Antibody variants against acyl carrier protein

The site on acyl carrier protein posed a problem of mixed chemistry. It was crowded with aspartates and glutamates, yet among them lay an arginine, a proline, a glutamine and a few aliphatic side chains. An antibody Fv had to accommodate all of these at once, across helices and the loops between them.

Target sequence: MSDEIAAKVIKIVAEQLNVDEEEVRPDSSFVDDLGADSLDTVELVMALEEAFGIEIPDEDAEKIQTVQQAIDYIASKLD

Starting Fv: VH: QITLKESGPTLVKPTQTLTLTCTFSGFSMSDDLVEVSWIRQPPGKALEWLASIWGKNVKYYNPSLKSRLTVTKDTSKNQVVLTMTNMDPVDTATYYCARTENNSFAYWGQGTLVTVSS VL: DIQMTQSPSSLSTSVGDRVTITCRASQDIRKRLAWYQQKPGKAPKLLIYDATTLQSGVASRFSGSGSGTDFTFTISSLQPEDVATYFCQQSRRYPETFGQGTKLEIK

Predicted starting complex, target first:
């Protein structure tokens, strides 16, 4: 289950930020490492919400700055 | 305080499977942001990255060797294990495990020379 | 895969001299470049990460510069203990790849 979440997040991040999956690491920062701007990060959060069927409030989205933080957040929201 | 040490056979025959264990201290793989990697160096040649495993069990393999490599971890034992199938004399190298910090291999084990010979 | 090409492959110089080693990436790696020192029979030692940042505990005579595809490693004043092979390594994307090394000797 969590391995599936991690793989799916990595794929979505790569697709949304137009980078190869081989560039995406758990510790990658969306802005600093993967080149995301503020619009990219909003669109990424929306893509994650849609893919996993969850809602990510703005205050939580602001705290999701790395790939691993996204994985952990989504894992905490799925039963 | 962070240390890593490789263990396993030093002599392997062609076609056999190599299993190497990295035993470490000073950190835990329960930390999701920890990456442990396997790197090898044939005598007198460049280093070659083989595989990496993260605390969340995310794994990456060198695509030229992917069909032959498996990396696993045992968080309770502070161990990472590399398995490499179908060994050949060209695989003779010193094998290292290393821990990443700041996207770089900041901590290395001492290395273990594995010779593949009949 | 990103190829890392170092120059020169070997270098012989005198104590106190300035040493310069270059590394070129086949693709843009931003500043995701590290420099390592390796002495015979020993594991590599990280000297510089993120192209320019000195690793903790490393002597200040070592420095790095560059971004993108062209990178330079410098020893400002060569010391006897600096005799070693030096490698660059990119971490922009897997597979992470290393330069072939530069063997540094004292005349």
């Amino acid at each position: 289950m969590s391995d599936e979440i991690a793989a799916k997040v990595i794929k979505i991040v790569a697709e949304q930020l137009n980078v190869d999956e081989e560039e995406v690491r758990p510790d990658s920062s969306f802005v600093d490492d993967l080149g995301a701007d503020s619009l990219d990060t909003v669109e990424l959060v929306m893509a994650l919400e849609e893919a996993f069927g969850i809602e990510i409030p703005d205050e939580d989205a602001e705290k999701i700055q790395t790939v691993q933080q996204a994985i952990d957040y989504i894992a905490s929201k799925l039963d | 305080q962070i240390t890593l040490k490789e263990s396993g056979p030093t002599l392997v025959k062609p076609t056999q499977t190599l299993t190497l264990t990295c035993t470490f201290s000073g950190f835990s793989m329960s930390d999701d942001l920890v990456e442990v990697s396997w790197i090898r160096q044939p005598p007198g040649k460049a280093l070659e990255w083989l595989a990496s495993i993260w605390g969340k069990n995310v794994k990456y393999y060198n695509p030229s060797l992917k069909s032959r490599l498996t990396v696993t971890k045992d968080t309770s034992k502070n161990q990472v294990v590399l398995t490499m199938t179908n060994m050949d004399p060209v695989d003779t190298a010193t094998y290292y495990c290393a821990r990443t910090e700041n996207n770089s291999f900041a901590y290395w084990g001492q290395g273990t020379l594995v010779t593949v010979s009949s | 895969d990103i190829q890392m090409t170092q120059s020169p492959s070997s270098l012989s110089t005198s104590v106190g001299d300035r040493v310069t080693i270059t590394c070129r990436a086949s693709q843009d790696i931003r500043k995701r470049l590290a420099w390592y020192q390796q002495k015979p029979g020993k594991a590599p030692k990280l000297l510089i990460y993120d192209a320019t940042t000195l690793q903790s505990g490393v002597a200040s005579r070592f420095s790095g510069s560059g971004s993108g595809t062209d990178f330079t490693f410098t020893i400002s004043s060569l010391q006897p203990e600096d005799v070693a092979t030096y490698f660059c390594q990119q971490s922009r994307r897997y597979p992470e790849t290393f330069g072939q090394g530069t063997k540094l000797e004292i005349k």

All structures and outcomes here were predicted by a model, and none was measured in an experiment. Antibody residues are labelled heavy or light and numbered sequentially along each chain, and residues without a chain label belong to the target. Each variant was made from the template, meaning the best design up to that point.

1. Light R30I replaced a CDR-L1 arginine that formed a salt bridge with E23 and a hydrogen bond to the backbone of D33. The variant scored level with the template, which was kept. Isoleucine made no steady contact with the target, so the arginine's interactions were probably worth little, as is common when water competes for polar groups.

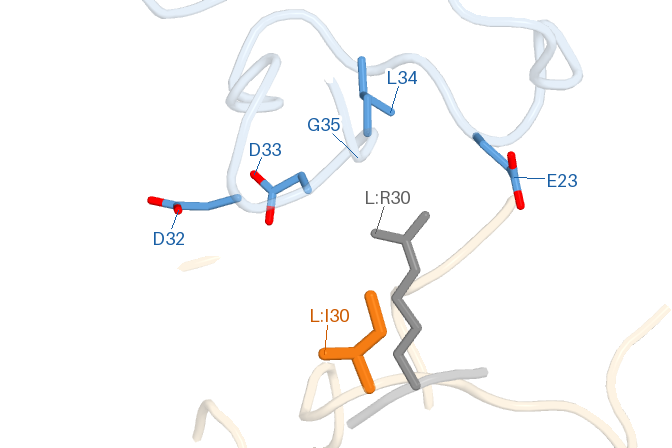
Light R30I beside target E23, D32 and D33, with the old side chain in gray, the new one in orange and target residues in blue. The close-ups each come from a single predicted structure, whose polar contacts are dashed; some don't hold up in repeat predictions, and the text doesn't count them.

2. Heavy N57Y and heavy Y60L in CDR-H2 were combined with light E96R in CDR-L3. Heavy N57 had hydrogen-bonded to D3, heavy Y60 had done so to the V24 backbone, and light E96 had formed a salt bridge with R25. By the model, this variant was far less likely to bind. It could not be placed reliably, so its contacts were unknown. Lost hydrogen bonds or an arginine facing R25 could have been responsible.

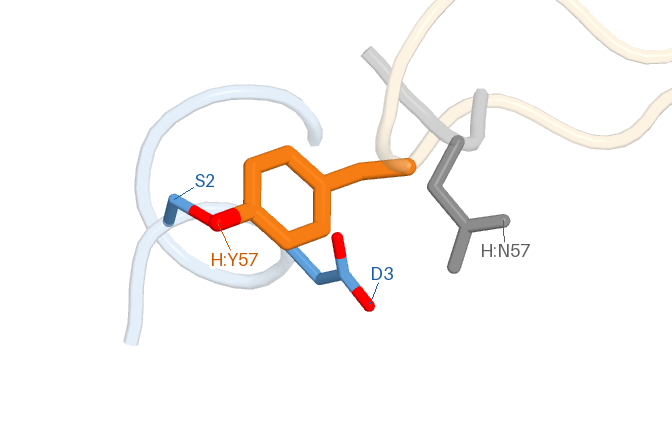
Heavy N57Y near target S2 and D3, with the variant laid onto the template's pose.

3. Light Y94R altered a CDR-L3 tyrosine that lay against E22 and R25 and shared a backbone hydrogen bond with E22. It scored far below the template, and no dependable binding geometry emerged. Although the site was acidic overall, this position faced R25, where a flat ring probably fitted better than another positive charge.

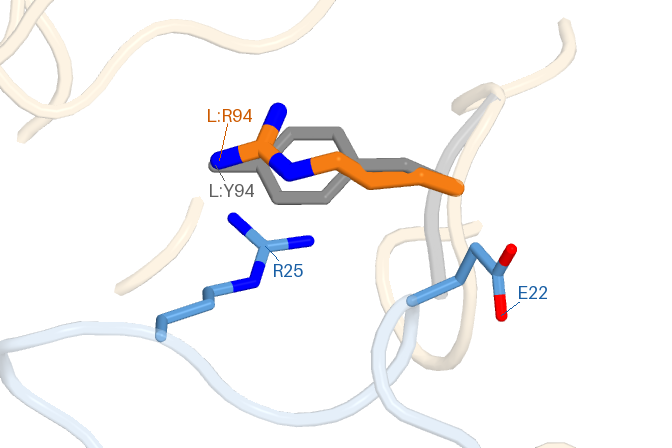
Light Y94R near target E22 and R25, with the variant laid onto the template's pose.

4. Heavy L33I, heavy K56V and light R93K came together. In CDR-H1, heavy L33 had touched D27 and Q68. In CDR-H2, heavy K56 had rested on Q68 and paired with D72, and in CDR-L3, light R93 had paired with D20 and touched E23. The variant scored far above the template and replaced it. Heavy I33 kept the same neighbours, and light K93 retained its contacts while also reaching E22. Heavy V56 gave up the salt bridge and packed against P26 and Q68. A compact nonpolar group beside the proline was a plausible source of the gain, though this variant could not single it out.

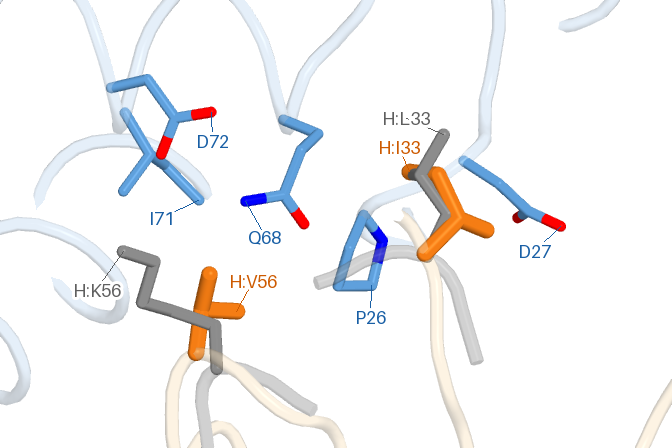
Heavy K56V and heavy L33I among target P26, D27, Q68 and D72.

5. Heavy V56K, heavy N103E and light E96Q changed the valine on P26 and Q68, a CDR-H3 asparagine that grazed R25 and D27, and the glutamate paired with R25. The model judged the result much less likely to bind. The antibody sat differently, with heavy K56 against E50 and the A51 backbone, heavy E103 paired with K11, and light Q96 without a steady partner. The shift suggested that the combination no longer suited the original site.

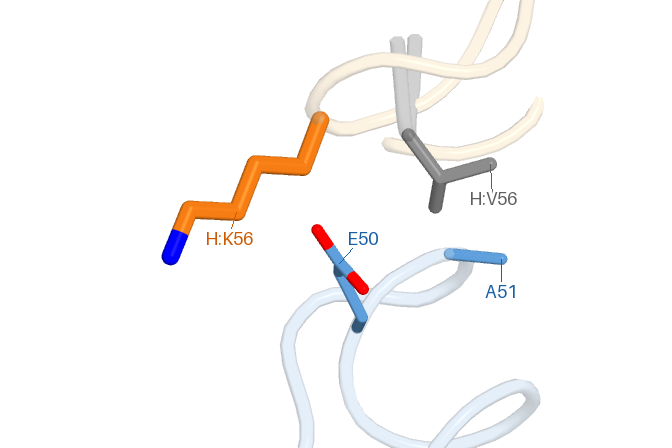
Heavy V56K near target E50 and A51, with the template laid onto the variant's pose.

6. Light E96Q alone neutralized the glutamate that formed a salt bridge with R25. This variant scored far above the template and was carried forward. Glutamine only brushed R25, while heavy D32 gained a hydrogen bond and packing with Q68, and heavy V58 lost contact with P26. Burying a carboxylate may have cost more than the bridge returned, particularly as R25 had another partner in heavy E35. The contacts did not clearly account for so large a gain.

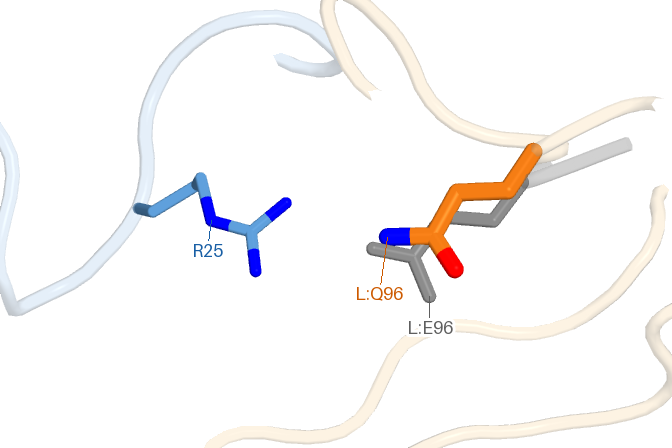
Light E96Q beside target R25.

7. Heavy I33L restored leucine where isoleucine touched P26, D27 and Q68. The model found it about as likely to bind, and the template stayed. Leucine reached the same residues, so the two isomers seemed interchangeable. This pointed to heavy K56V or light R93K as the source of the gain in variant 4.

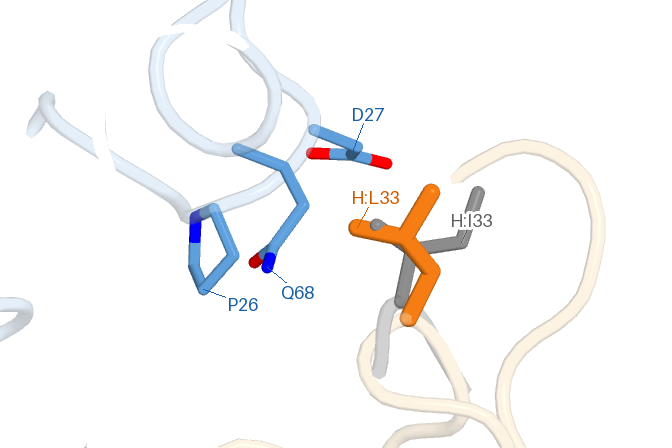
Heavy I33L against target P26, D27 and Q68.

8. Light R92K exchanged a CDR-L3 arginine that lay against E23 and formed a salt bridge with it. The variant scored about even with the template and was not adopted. Lysine preserved both interactions, although light R30 lost its own bridge to E23. Either cation apparently served here.

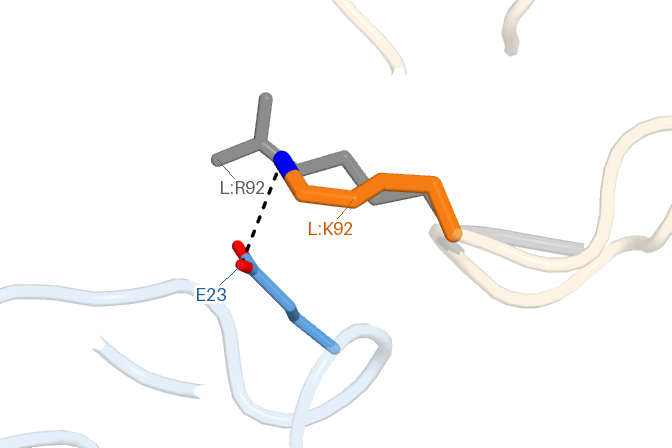
Light R92K beside target E23.

9. Heavy V56T put a hydroxyl in place of a methyl on the valine, which in this template touched A6, P26 and Q68. It scored below the template. Threonine held P26 and Q68 but lost A6, and new packing by heavy N57 on D3 and heavy V58 on P26 did not compensate. Because the two side chains have nearly the same shape, the result suggested a preference for nonpolar surface.

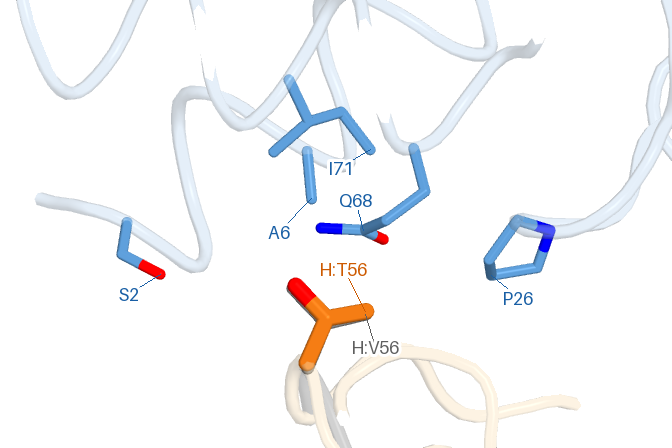
Heavy V56T among target A6, P26, Q68 and I71.

10. Heavy W54I removed the CDR-H2 indole that spanned R25, P26 and D27. Binding became far less likely, by the model, which found no convincing placement for the antibody. Isoleucine is hydrophobic too, but it probably lacked the broad, flat face needed to cover this loop.

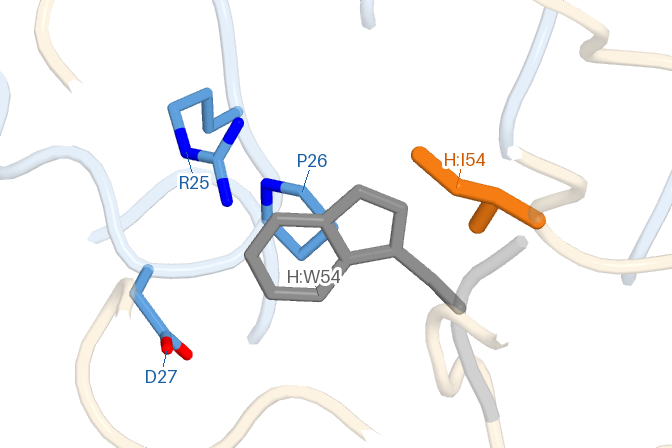
Heavy W54I at target R25, P26 and D27.

11. Heavy I33L, heavy N103R and light R32Y were made together. Heavy I33 had rested on P26, D27 and Q68, heavy N103 had scarcely reached R25 and D27, and light R32 in CDR-L1 had formed a salt bridge with D33. The variant scored above the template and took its place. Heavy L33 kept the same contacts, heavy R103 packed against R25 despite their like charges, and light Y32 hydrogen-bonded to D33. Since heavy I33L had been neutral alone, the benefit probably came from one or both of the others. Arginines can stack when nearby acids offset their charge, which may have applied here.

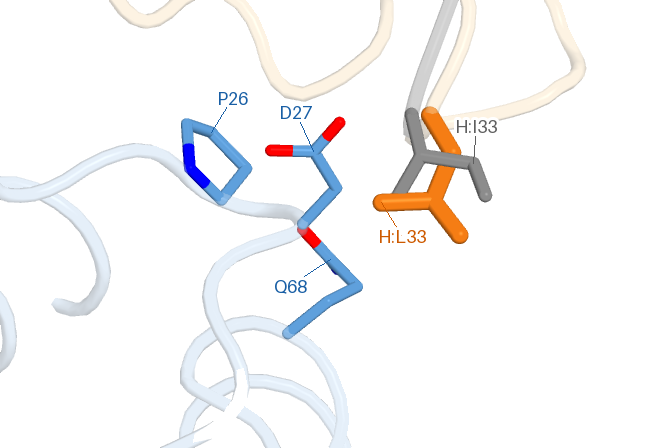
Heavy I33L next to target P26, D27 and Q68.

12. Heavy W54M, heavy V56S and light R30H replaced the indole across R25 to D27, the valine on P26 and Q68, and an arginine now hydrogen-bonded to the backbone of target D32 and D33. The combination scored far below the template. Methionine covered only P26, serine made glancing contact with S2, D3 and Q68, and histidine hardly reached E23. Light R30 had been dispensable in variant 1, so lost heavy-chain packing was the likelier cause.

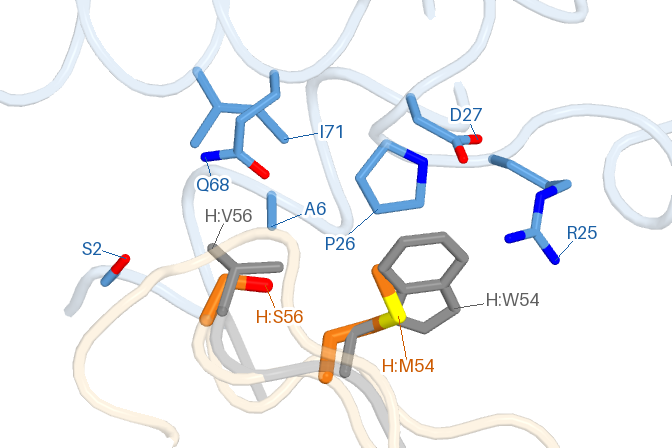
Heavy V56S and heavy W54M around target R25, P26, D27 and Q68.

13. Heavy V36L, light R92K and light Q96E changed a CDR-H1 valine with no steady target contact, the arginine paired with E23, and the glutamine at the edge of R25. Predicted binding hardly moved, and the template was retained. Heavy L36 stayed off the target, light K92 kept the E23 bridge, light E96 regained the R25 bridge, and light K93 picked up E22. The contacts did not explain why glutamate was tolerated after variant 6. Its cost may have depended on the surrounding changes.

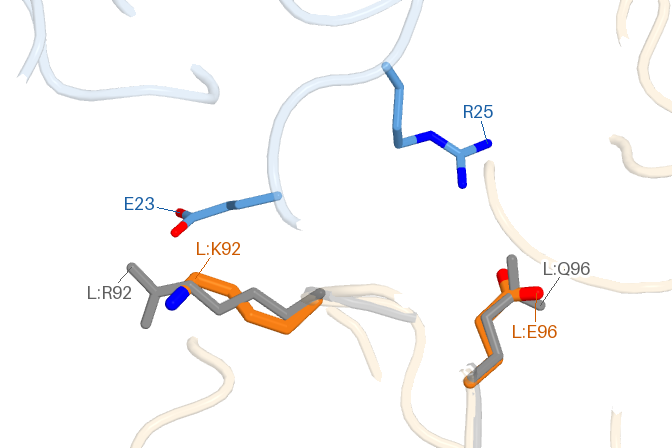
Light R92K and light Q96E with target E23 and R25.

14. Heavy V56N, heavy Y60I and light R30N altered the valine on P26 and Q68, the tyrosine bonded to the V24 backbone, and the arginine bonded to the backbone of target D32 and D33. The model rated this variant less likely to bind. Heavy N56 hydrogen-bonded to Q68, while neither other new side chain held a lasting contact. The added bond apparently did not repay the lost packing and backbone bonds.

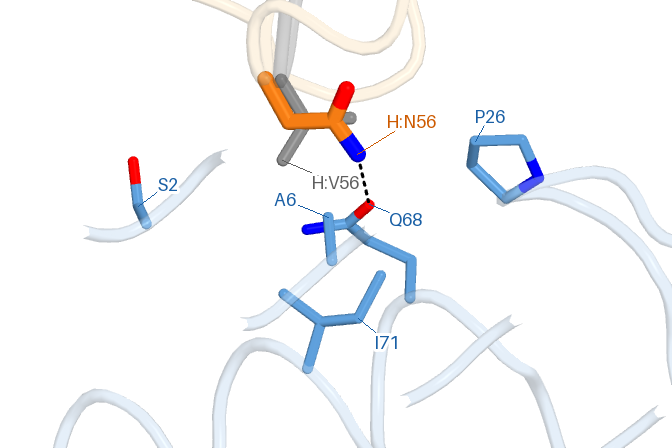
Heavy V56N among target A6, P26 and Q68.

15. Heavy V56H and heavy Y60F were joined by light Y94Q. The valine had touched P26 and Q68, and heavy Y60 had bonded to the V24 backbone. Light Y94 had packed against E22 and R25 and hydrogen-bonded to both. The variant scored far below the template. Histidine only skimmed S2, D3, Q68 and D72, phenylalanine settled against I10 and P26, and glutamine kept just the backbone bond to E22. Heavy D32 and heavy N57 also lost hydrogen bonds, and heavy V58 left I10. Losing the light Y94 ring was a plausible contributor, in line with variant 3, but was not isolated.

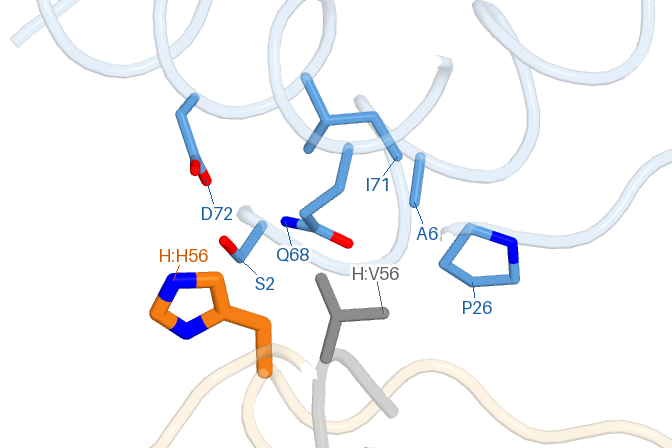
Heavy V56H near target S2, P26, Q68 and D72.

16. Heavy W54Y substituted a phenol for the indole over R25, P26 and D27. It scored on a par with the template, so tryptophan stayed. Tyrosine lay against P26 and hydrogen-bonded to R25. Set beside the isoleucine result, this suggested that an aromatic ring mattered more than the indole itself.

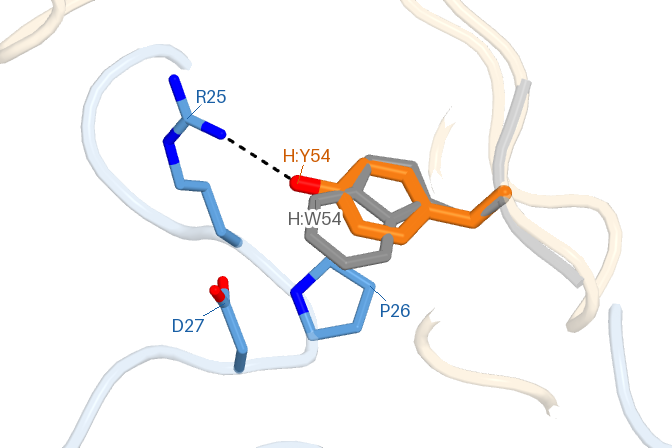
Heavy W54Y at target R25, P26 and D27.

17. Heavy W54D put a short acid in place of the same tryptophan on R25, P26 and D27. By the model it was much less likely to bind, and no trustworthy complex was obtained. Aspartate could in principle pair with R25, but it offered little surface to P26 and may have been repelled by D27.

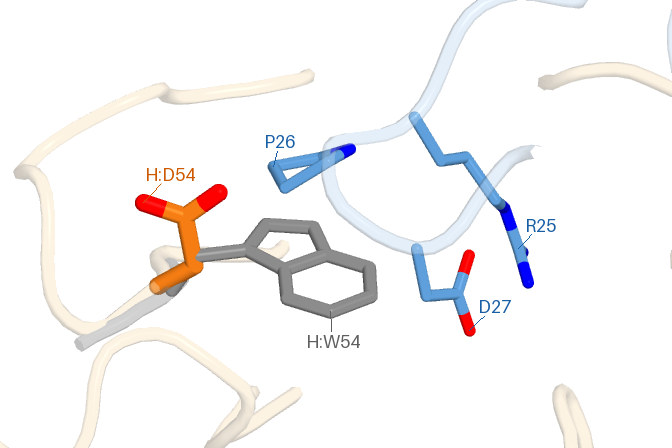
Heavy W54D at target R25, P26 and D27.

18. Heavy D32R, heavy L33V and heavy R103I were combined. Heavy D32 in CDR-H1 had hydrogen-bonded to Q68 while sitting near the like-charged D72. Heavy L33 had touched P26, D27 and Q68, and heavy R103 had lain against R25. This variant scored far below the template. Heavy R32 formed a salt bridge with D72, bonded to S2 and packed against Q68, and heavy I103 still touched R25. However, heavy V33 no longer reached P26, and heavy V56 lost Q68. Poorer packing may have outweighed the better charge matching, though no single change could be blamed.

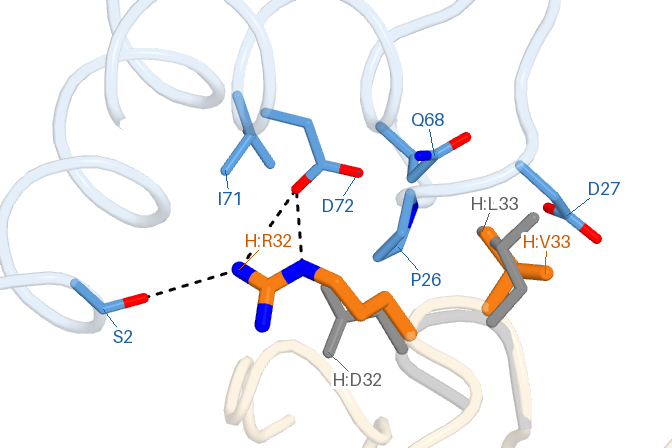
Heavy D32R and heavy L33V among target S2, P26, D27, Q68 and D72.

The best design overall was variant 11, which scored far above the starting Fv and had a confidently predicted interface. It carried heavy K56V, heavy N103R, light R32Y, light R93K and light E96Q, with heavy position 33 back at leucine.

Final Fv: VH: QITLKESGPTLVKPTQTLTLTCTFSGFSMSDDLVEVSWIRQPPGKALEWLASIWGVNVKYYNPSLKSRLTVTKDTSKNQVVLTMTNMDPVDTATYYCARTENRSFAYWGQGTLVTVSS VL: DIQMTQSPSSLSTSVGDRVTITCRASQDIRKYLAWYQQKPGKAPKLLIYDATTLQSGVASRFSGSGSGTDFTFTISSLQPEDVATYFCQQSRKYPQTFGQGTKLEIK

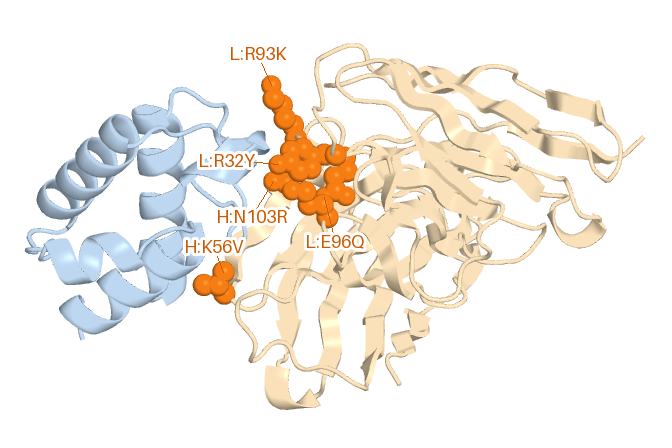
The whole final complex, with the target in pale blue, the antibody in pale orange and side chains that differ from the start as orange spheres.

The predictions favored a binder that closely covered the target's R25, P26 and D27 loop and the neighbouring Q68. That meant tryptophan or tyrosine at heavy 54, tyrosine at light 94 against E22 and R25, nonpolar valine at heavy 56, and leucine or isoleucine at heavy 33. Cations at light 92 and 93 met E23 and D20, whereas light R30 was dispensable. Glutamine was the safest choice at light 96, although its advantage over glutamate depended on context. Heavy R103 and light Y32 were favored as a pair, and the hydrogen bonds of heavy D32, heavy N57 and heavy Y60 seemed worth keeping, though none was tested alone.

The model disfavored nonaromatic residues at heavy 54 and light 94, and polar ones at heavy 56. It also gave no support to adding positive charge simply because the target was acidic, or to gaining a salt bridge at the expense of packing around P26.